Designing an antibody against a Rho-binding antiterminator

The target is the Rho-binding antiterminator from Pseudoalteromonas, possibly just one domain of it. The site is a patch of strands and neighboring loops, where leucines lie among acidic and polar side chains.

Target sequence: MLSCEQHDYLEVACVYHFELEVTTTDGHSYLGLAKDVRYENKTQCLVLESGSVQNAVSIAQITSLVALTDNPYFQRVDAGF

The binder is an antibody Fv that starts as: VH: QVQLVQSGAEVKKPGSSVKVSCKASGGSISNSAVSWVRQAPGQGLEWMGWIIAKLGMTNYAQKFQGRVIITADESSNTAYMELNSLKSEDTAVYYCAKGLAFRDYKTGKIIAIILLIWGQGTMVTVSS VL: DIVLTQTPLSLPVSLGDQASISCRSSQSLLDSNGDSMLHWYLQKPGQSPKLLIYKASNRLSGVPDRFSGSGSGTDFTLKISRVEAEDLGVYFCSQSGSGLTTTFGAGTKLELK

The two are predicted to dock like this:
Amino acid sequence: MLSCEQHDYLEVACVYHFELEVTTTDGHSYLGLAKDVRYENKTQCLVLESGSVQNAVSIAQITSLVALTDNPYFQRVDAGF
Amino acid sequence: QVQLVQSGAEVKKPGSSVKVSCKASGGSISNSAVSWVRQAPGQGLEWMGWIIAKLGMTNYAQKFQGRVIITADESSNTAYMELNSLKSEDTAVYYCAKGLAFRDYKTGKIIAIILLIWGQGTMVTVSS
Amino acid sequence: DIVLTQTPLSLPVSLGDQASISCRSSQSLLDSNGDSMLHWYLQKPGQSPKLLIYKASNRLSGVPDRFSGSGSGTDFTLKISRVEAEDLGVYFCSQSGSGLTTTFGAGTKLELK
């Protein structure tokens, strides 16, 4: 379940279409435009678009969000566990 | 889905110029760096420069400074690379690539650009 | 100017072998965030280059786990734990941080014996 703070960063990134670097617990990194937050396979996912590829990244598995787009909201957010 | 489609192959005479186009679809070129990289037959990759259209910024490799002009037309979502005073050693495949800029976490300034999405390449042959 | 030196320039392998490619930078590639701005690209025959690993060790989505990058500062290594036919081609290391320029190593051709 997303914290309120985590949900706000993801919402901002999707609304304003930030390019993100997203790292997950399995050690994978994802680069792309933040498109949406939606359910896939009963898991809440961040949808990133990179060229012709869309990736649905499980939000529960995110360890960091880095904004590659200049913006007044955040540069880097690390998920707490 | 972002794709980069480049203009077709060209045959040029020494001393002339070439202008290669790179059209993006599925995403805007405005906020991204568009880089140009060439590869002579059997050779490695050689970076020529980039443009960040929204910032009005260009950066050219020193080797090409004064001969290369990189531009962008945001209304057509197309970047261009013009290489002047062509010589036979300019025979190469010319790639455009859409980049992502890494930024300093605290200041937001661009500190690096990587080349994520590449066009298909444009062969330019310079021969007498 | 930053010089990237790749070794070896040619790497003949059998399928299933481990492959190791070195890239050495004439200057440190550490940036203000503490990341090393060294990246690895693969160019398969007849294709455009394709990013595999960025910032020394970060595998791009869709790149198989058999690829790993390591190193920091000036000395970097790309390893392929078990080479498959689809891995054949020319590997380039690249730096992206010095003056917002890009430099490529000369390339390492991974090819069958």
């Amino acid at each position: 379940m997303l914290s309120c703070e985590q949900h706000d960063y993801l919402e901002v990134a999707c609304v304003y279409h930030f390019e993100l670097e997203v790292t997950t617990t399995d050690g994978h990194s994802y680069l792309g435009l933040a498109k949406d937050v939606r359910y896939e396979n009963k898991t809440q996912c961040l949808v990133l678009e990179s060229g012709s590829v869309q990736n649905a990244v499980s939000i529960a598995q995110i360890t960091s969000l880095v904004a590659l787009t200049d913006n007044p909201y955040f540069q880097r957010v690390d998920a707490g566990f | 889905q972002v794709q980069l489609v480049q203009s077709g192959a060209e045959v040029k005479k020494p001393g002339s110029s070439v202008k290669v186009s790179c059209k993006a679809s599925g995403g805007s070129i405005s906020n991204s760096a568009v880089s140009w990289v060439r590869q002579a037959p059997g050779q490695g990759l050689e970076w020529m420069g980039w443009i960040i259209a929204k910032l009005g910024m260009t950066n050219y490799a020193q080797k090409f400074q004064g001969r290369v002009i990189i531009t962008a037309d945001e209304s057509s979502n197309t970047a261009y690379m013009e290489l002047n005073s062509l010589k036979s050693e300019d025979t190469a495949v010319y790639y455009c690539a859409k980049g992502l800029a890494f930024r300093d976490y605290k200041t937001g300034k661009i500190i690096a650009i990587i080349l994520l999405i590449w066009g298909q390449g444009t062969m330019v042959t310079v021969s007498s | 100017d930053i010089v990237l030196t790749q070794t070896p320039l040619s790497l003949p392998v059998s399928l299933g072998d481990q492959a190791s490619i070195s890239c050495r930078s004439s200057q440190s590639l550490l940036d203000s965030n503490g990341d090393s701005m060294l990246h690895w690209y693969l160019q398969k025959p007849g294709q455009s280059p394709k990013l595999l690993i960025y910032k020394a060790s970060n595998r791009l989505s869709g790149v198989p786990d058999r690829f790993s990058g390591s190193g920091s500062g000036t000395d970097f290594t790309l390893k392929i734990s078990r080479v498959e036919a689809e891995d054949l081609g020319v590997y380039f290391c690249s730096q992206s941080g010095s003056g917002l320029t890009t430099t490529f190593g000369a390339g390492t051709k991974l090819e069958l014996k």

Binder residues carry H: for the heavy chain or L: for the light, and target residues have no prefix. Numbering runs sequentially along each chain, rather than by an antibody scheme. All structures and binding changes here are computed predictions, not measurements.

1. What happens with L to V at position H:116 and Y to H at position L:54? H:L116, in CDR-H3, grazes L31 and S50. L:Y54, in the framework, lies against E21, S29 and L31 and hydrogen-bonds to the first two. The variant ties with the starting design in silico and is not kept. The valine still grazes L31, while the histidine keeps the packing and the S29 bond but loses the bond to E21. A smaller ring appears to do much the same job.

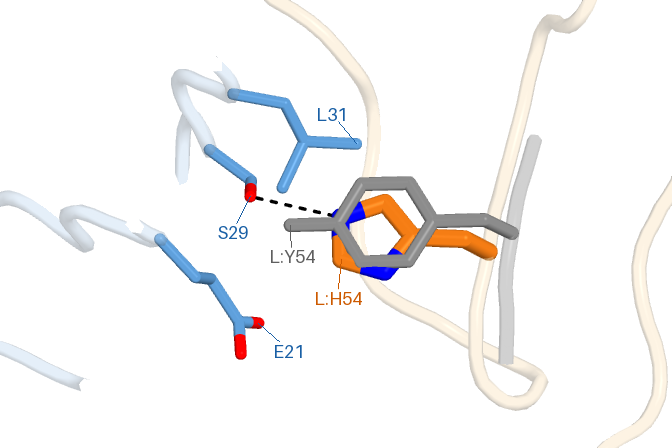
Y to H at position L:54 beside E21, S29 and L31, with the old side chain gray, the new one orange and target residues blue. Each close-up shows one of several predicted models, with close polar atoms joined by dashes; a bond that most other predictions lack is treated as absent in the text.

2. What about A to K at position H:101 with R to A at position L:59? H:A101, in CDR-H3, only brushes L68, and L:R59, in CDR-L2, only brushes H28 and S29. In silico this pair outperforms the starting design and becomes the running best. H:K101 forms a salt bridge with D70, and H:R103 trades its bond to the L68 backbone for another bridge to D70. H:N31 also engages that residue, while L:A59 merely grazes S29. Positive charge around an acidic loop is the likely benefit, though neither mutation is tested alone.

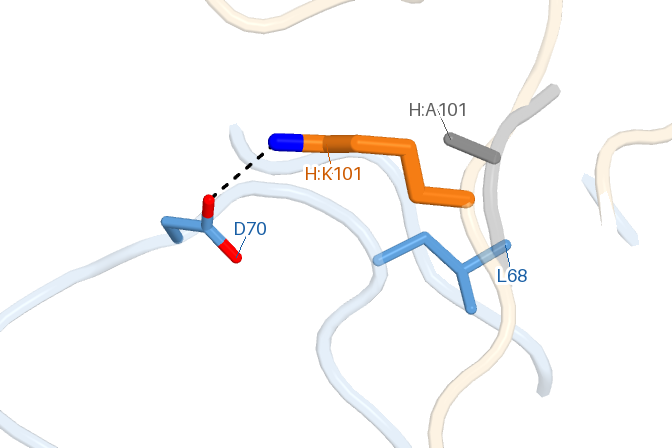
A to K at position H:101, with L68 and D70.

3. How do F to L at position H:102 and Y to P at position H:105 fare? In CDR-H3, H:F102 rests on L68, while H:Y105 lies against V66 and R76 and hydrogen-bonds to the latter. The variant underperforms the running best by a wide margin in silico. No reliable binding pose emerges, so there are no new contacts to read. Removing two aromatic rings may cost too much contact surface, and proline may also distort the loop.

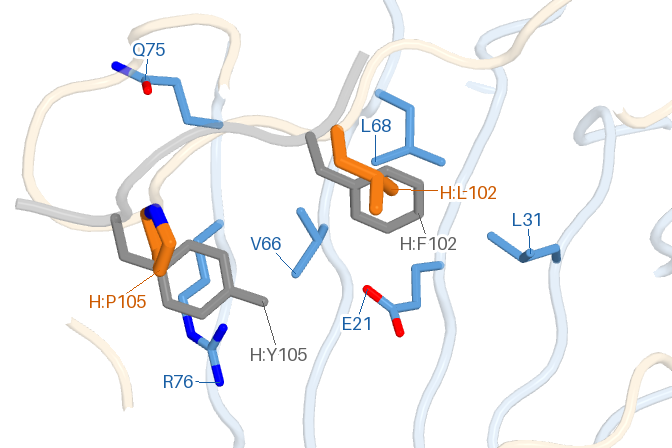
Y to P at position H:105 and F to L at position H:102, with L31, V66, L68 and R76.

4. What follows from K to R at position H:98 and Y to K at position L:54? H:K98, at the base of CDR-H3, has a salt bridge with E19. L:Y54 bonds to E21 and sits against E21 and L31. Together the mutations underperform heavily in silico. The binder cannot be placed with confidence. Lysine might seem a good partner for E21, but it offers L31 no flat ring, which may matter more. The bulkier arginine could also be responsible.

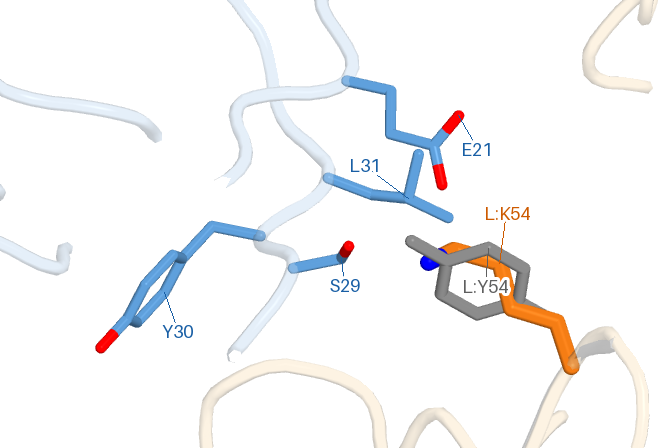
Y to K at position L:54, laid onto the earlier design's pose, with E21, S29, Y30 and L31.

5. How does the design respond to L to P at position H:100 and Y to F at position L:54? H:L100, in CDR-H3, touches E19, L31 and L68, and L:Y54 still has its bond to E21 and its contacts with E21 and L31. This variant greatly outperforms the running best in silico and replaces it. H:P100 rests on L68, L:F54 covers S29 and L31, and H:F102 now reaches L31 too. H:K98 loses its bridge to E19, which bonds to H:S32 instead. Proline may stiffen the loop while the rings settle around L31, but the credit cannot be divided.

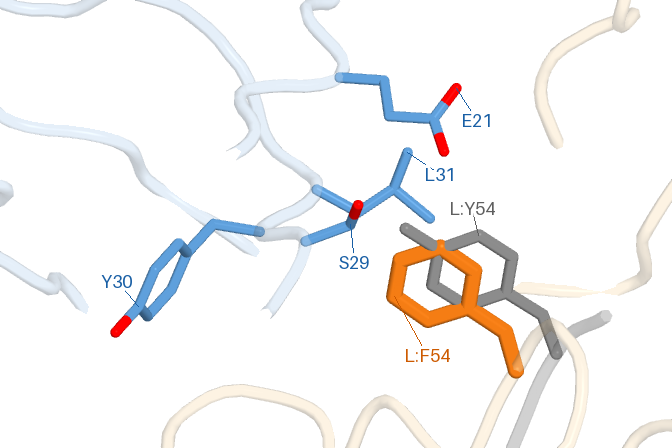
Y to F at position L:54, with E21, S29, Y30 and L31.

6. What is the effect of R to K at position H:103 and N to Y at position L:58? H:R103, in CDR-H3, pairs with D70. L:N58, in CDR-L2, sits against S29 and hydrogen-bonds to its backbone. The result underperforms the running best in silico. Lysine keeps the salt bridge and H:K98 regains E19, while tyrosine lies on H28 and S29 without the backbone bond. That bond may be worth more than extra surface, or lysine may be a poorer partner for D70.

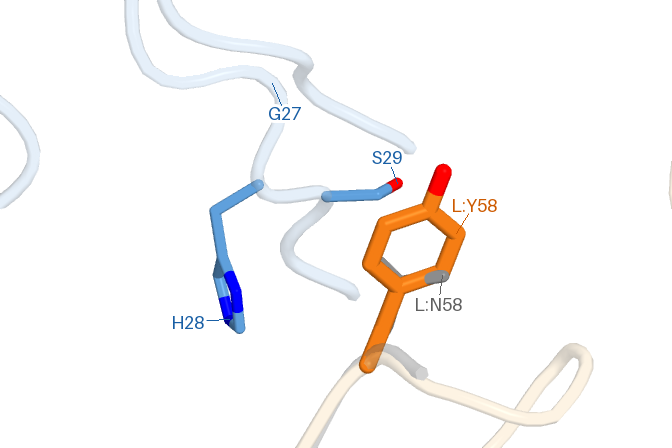
N to Y at position L:58, with G27, H28 and S29.

7. Where do R to H at position H:103 and F to W at position L:54 lead? The arginine bridges to D70, and the phenylalanine covers S29 and L31. In silico, the pair underperforms by a large margin. Histidine, usually uncharged, makes only a hydrogen bond to D70. Tryptophan adds contact with Y30, but L:N58 loses its hold on S29. Both the missing charge and crowding by the larger ring are plausible causes.

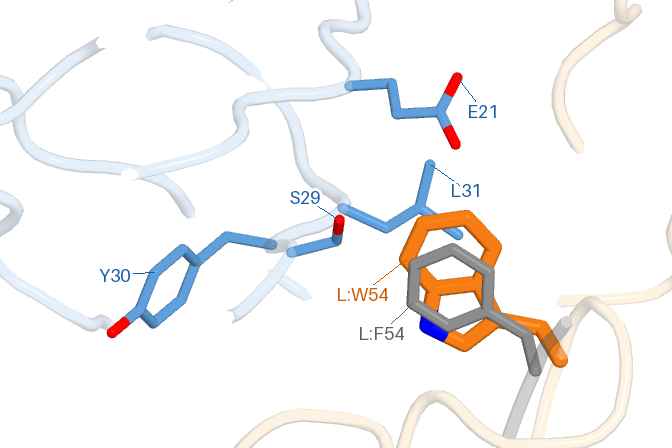
F to W at position L:54, with E21, S29, Y30 and L31.

8. What comes of N to D at position L:58 and S to D at position L:61? Both are in CDR-L2, where the asparagine bonds to the S29 backbone and the serine touches and bonds to N55. The variant severely underperforms in silico. It has no dependable pose. Aspartate lacks the hydrogen-bond donors of the old side chains, and two negative charges probably sit poorly against an already acidic target.

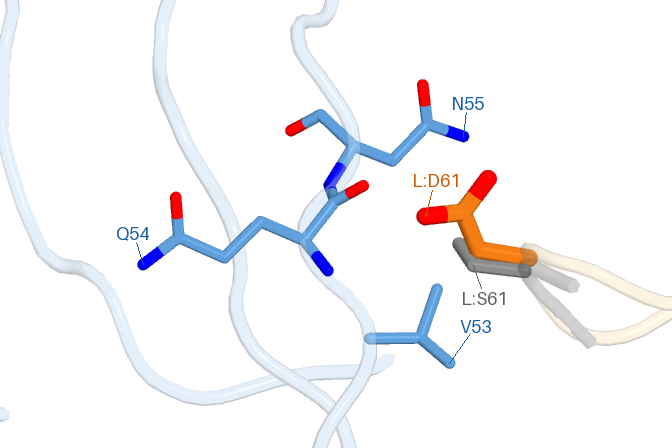
S to D at position L:61, laid onto the earlier design's pose, with V53, Q54 and N55.

9. What if the mutations are L to R at position H:116 and F to Y at position L:54? The leucine hardly reaches S50, and the phenylalanine lies on S29 and L31. This combination underperforms the running best in silico. Arginine touches and bonds to S50, and tyrosine recovers the E21 bond. However, H:F102 leaves L31, H:S32 loses E19, and L:N58 loses its backbone bond to S29. The new polar contacts seem to displace more useful ones.

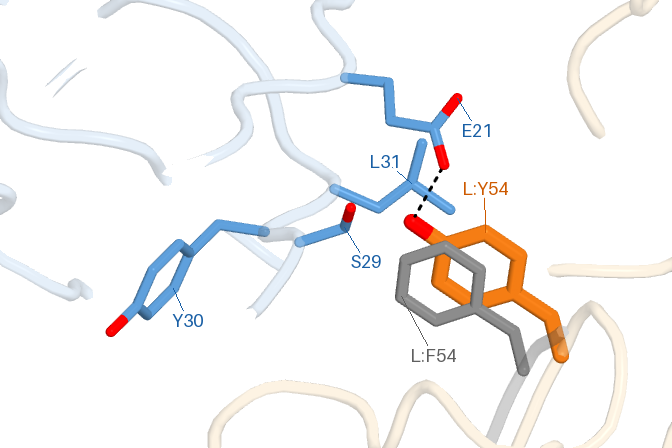
F to Y at position L:54, with E21, S29, Y30 and L31.

10. How about K to P at position H:98 with Y to F at position H:105? H:K98 now barely reaches E19, while H:Y105 lies against V66 and R76 and bonds to R76. In silico the variant is about level with the running best, which stays. Proline makes no lasting target contact, and H:S32 loses its E19 bond. Phenylalanine keeps the packing without the hydrogen bond, suggesting that the ring matters more than the hydroxyl.

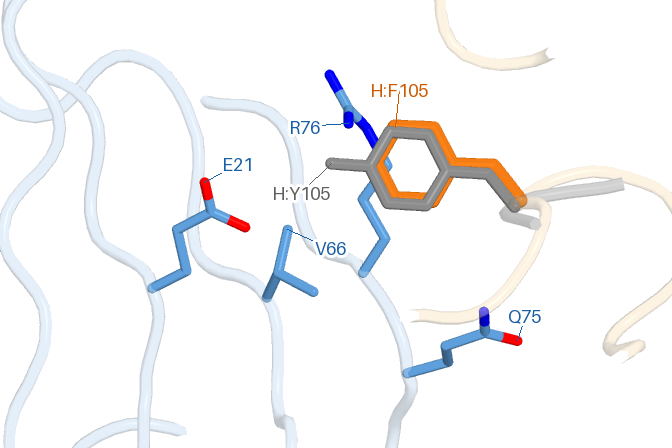
Y to F at position H:105, with V66, Q75 and R76.

11. What do L to H at position H:116 and F to Y at position L:54 produce? Again, the leucine skims S50 and the phenylalanine covers S29 and L31. The variant underperforms sharply in silico. Histidine touches L31 and S50 and bonds to S50, tyrosine bonds to E21, and the contacts lost in round 9 disappear again. Their shared tyrosine may cause those losses. Since the two variants differ only at H:116, histidine appears less suitable there than arginine, for reasons the contacts leave unclear.

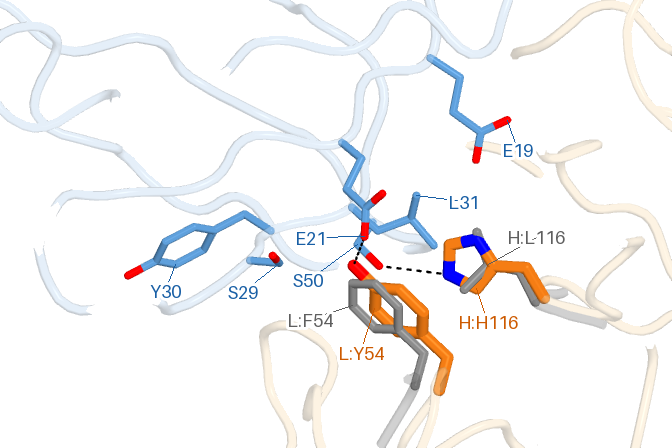
F to Y at position L:54 and L to H at position H:116, with E21, S29, L31 and S50.

12. What results from P to W at position H:100 and N to S at position L:58? The proline rests on L68, and the asparagine holds the S29 backbone. In silico, the design badly underperforms the running best. No convincing pose is found. Tryptophan may be too large for a spot that accepts leucine and proline, and serine may be too short to reach the backbone.

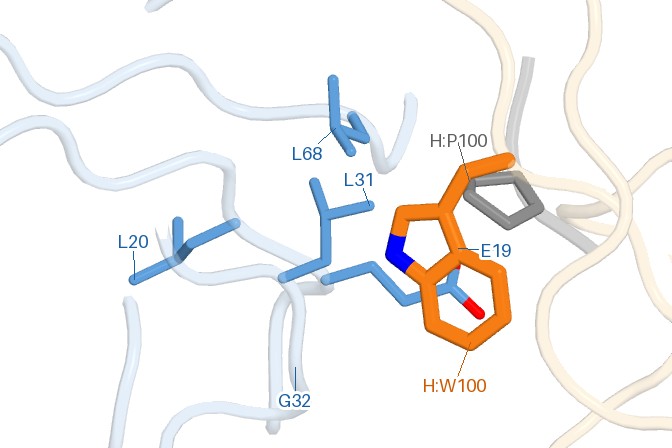
P to W at position H:100, with E19, L31 and L68.

13. How do R to K at position H:103 and Y to F at position H:105 combine? The arginine pairs with D70, and the tyrosine touches V66 and R76, bonding to R76. They underperform the running best in silico. The salt bridge and ring packing survive, but the R76 bond does not. Because H:F105 is tolerated in round 10, lysine is the likelier cause, perhaps because arginine's broader charged group holds a carboxylate better.

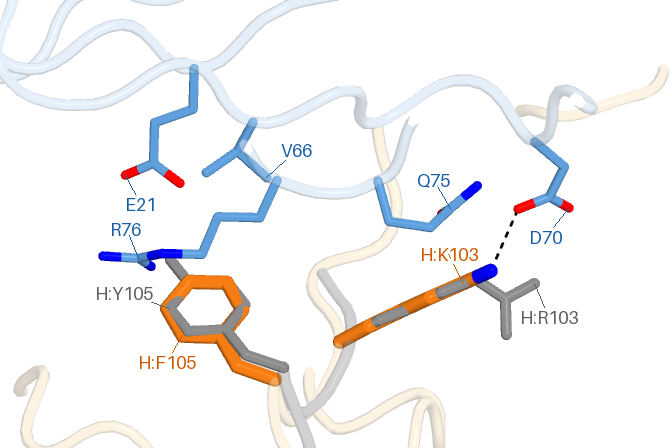
Y to F at position H:105 and R to K at position H:103, with V66, D70 and R76.

14. What happens with F to W at position H:102 and L to Y at position L:60? H:F102 spans L31 and L68, and L:L60, in CDR-L2, touches L31. The variant outperforms the running best in silico and takes its place. Tryptophan keeps both leucine contacts and also touches and hydrogen-bonds to E21. Tyrosine rests on S50, L:S61 gains a bond to S50, and H:S32 loses E19. The indole seems suited to a spot where nonpolar surface meets an acid, though the tyrosine may contribute too.

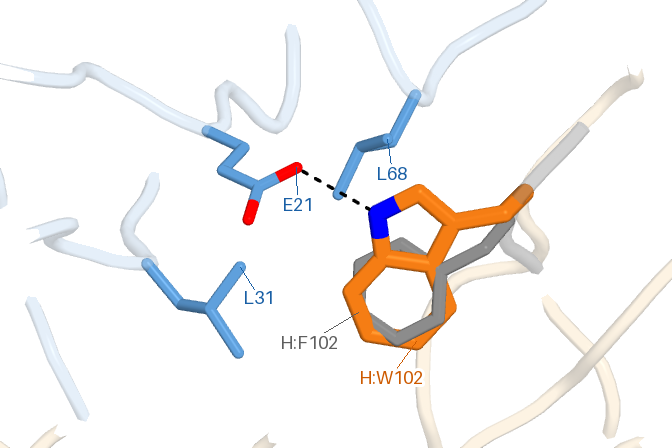
F to W at position H:102, with E21, L31 and L68.

15. How do R to K at position H:103 and N to Y at position L:58 behave in this background? The old residues still bridge to D70 and bond to the S29 backbone, respectively. This time the pair underperforms by a wide margin in silico. As in round 6, lysine keeps the bridge and tyrosine lies on H28 and S29 without the backbone bond. The contacts do not explain the larger penalty.

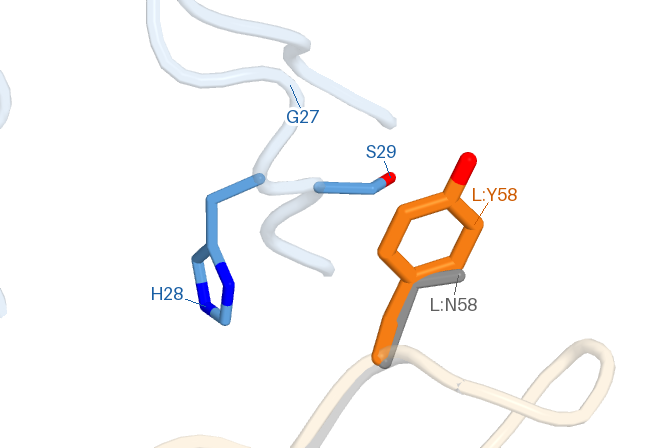
N to Y at position L:58, with G27, H28 and S29.

The best design overall comes from round 14 and carries the mutations of rounds 2, 5 and 14. It far outperforms the starting design in silico, with a confidently predicted interface.

Final sequence: VH: QVQLVQSGAEVKKPGSSVKVSCKASGGSISNSAVSWVRQAPGQGLEWMGWIIAKLGMTNYAQKFQGRVIITADESSNTAYMELNSLKSEDTAVYYCAKGPKWRDYKTGKIIAIILLIWGQGTMVTVSS VL: DIVLTQTPLSLPVSLGDQASISCRSSQSLLDSNGDSMLHWYLQKPGQSPKLLIFKASNAYSGVPDRFSGSGSGTDFTLKISRVEAEDLGVYFCSQSGSGLTTTFGAGTKLELK

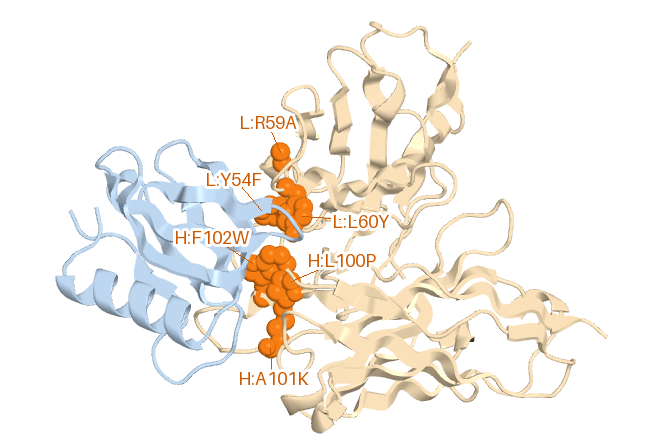
The whole final complex, with the target pale blue, the binder pale orange and side chains that differ from the start as orange spheres.

What does this target want from a binder? The predictions favor nonpolar cover for L31 and L68: a compact proline at H:100, tryptophan at H:102 that also bonds to E21, and phenylalanine at L:54. They favor positive charge facing the acids, with H:K101 and H:R103 at D70 and L:K55 at E21. Around the edges, they favor an aromatic ring at H:105 against R76, asparagine at L:58 for the S29 backbone, tyrosine at L:60 on S50, and serine at L:61 bonding to S50 and N55.

Because mutations come in pairs, the warnings are inferences too. The predictions argue against aspartates at L:58 and L:61, lysine or tryptophan at L:54, bulk at H:100, replacing H:R103 or L:N58, and stripping the rings from H:102 and H:105. They also disfavor adding polar contacts through H:116 and L:54 at the expense of those already in place.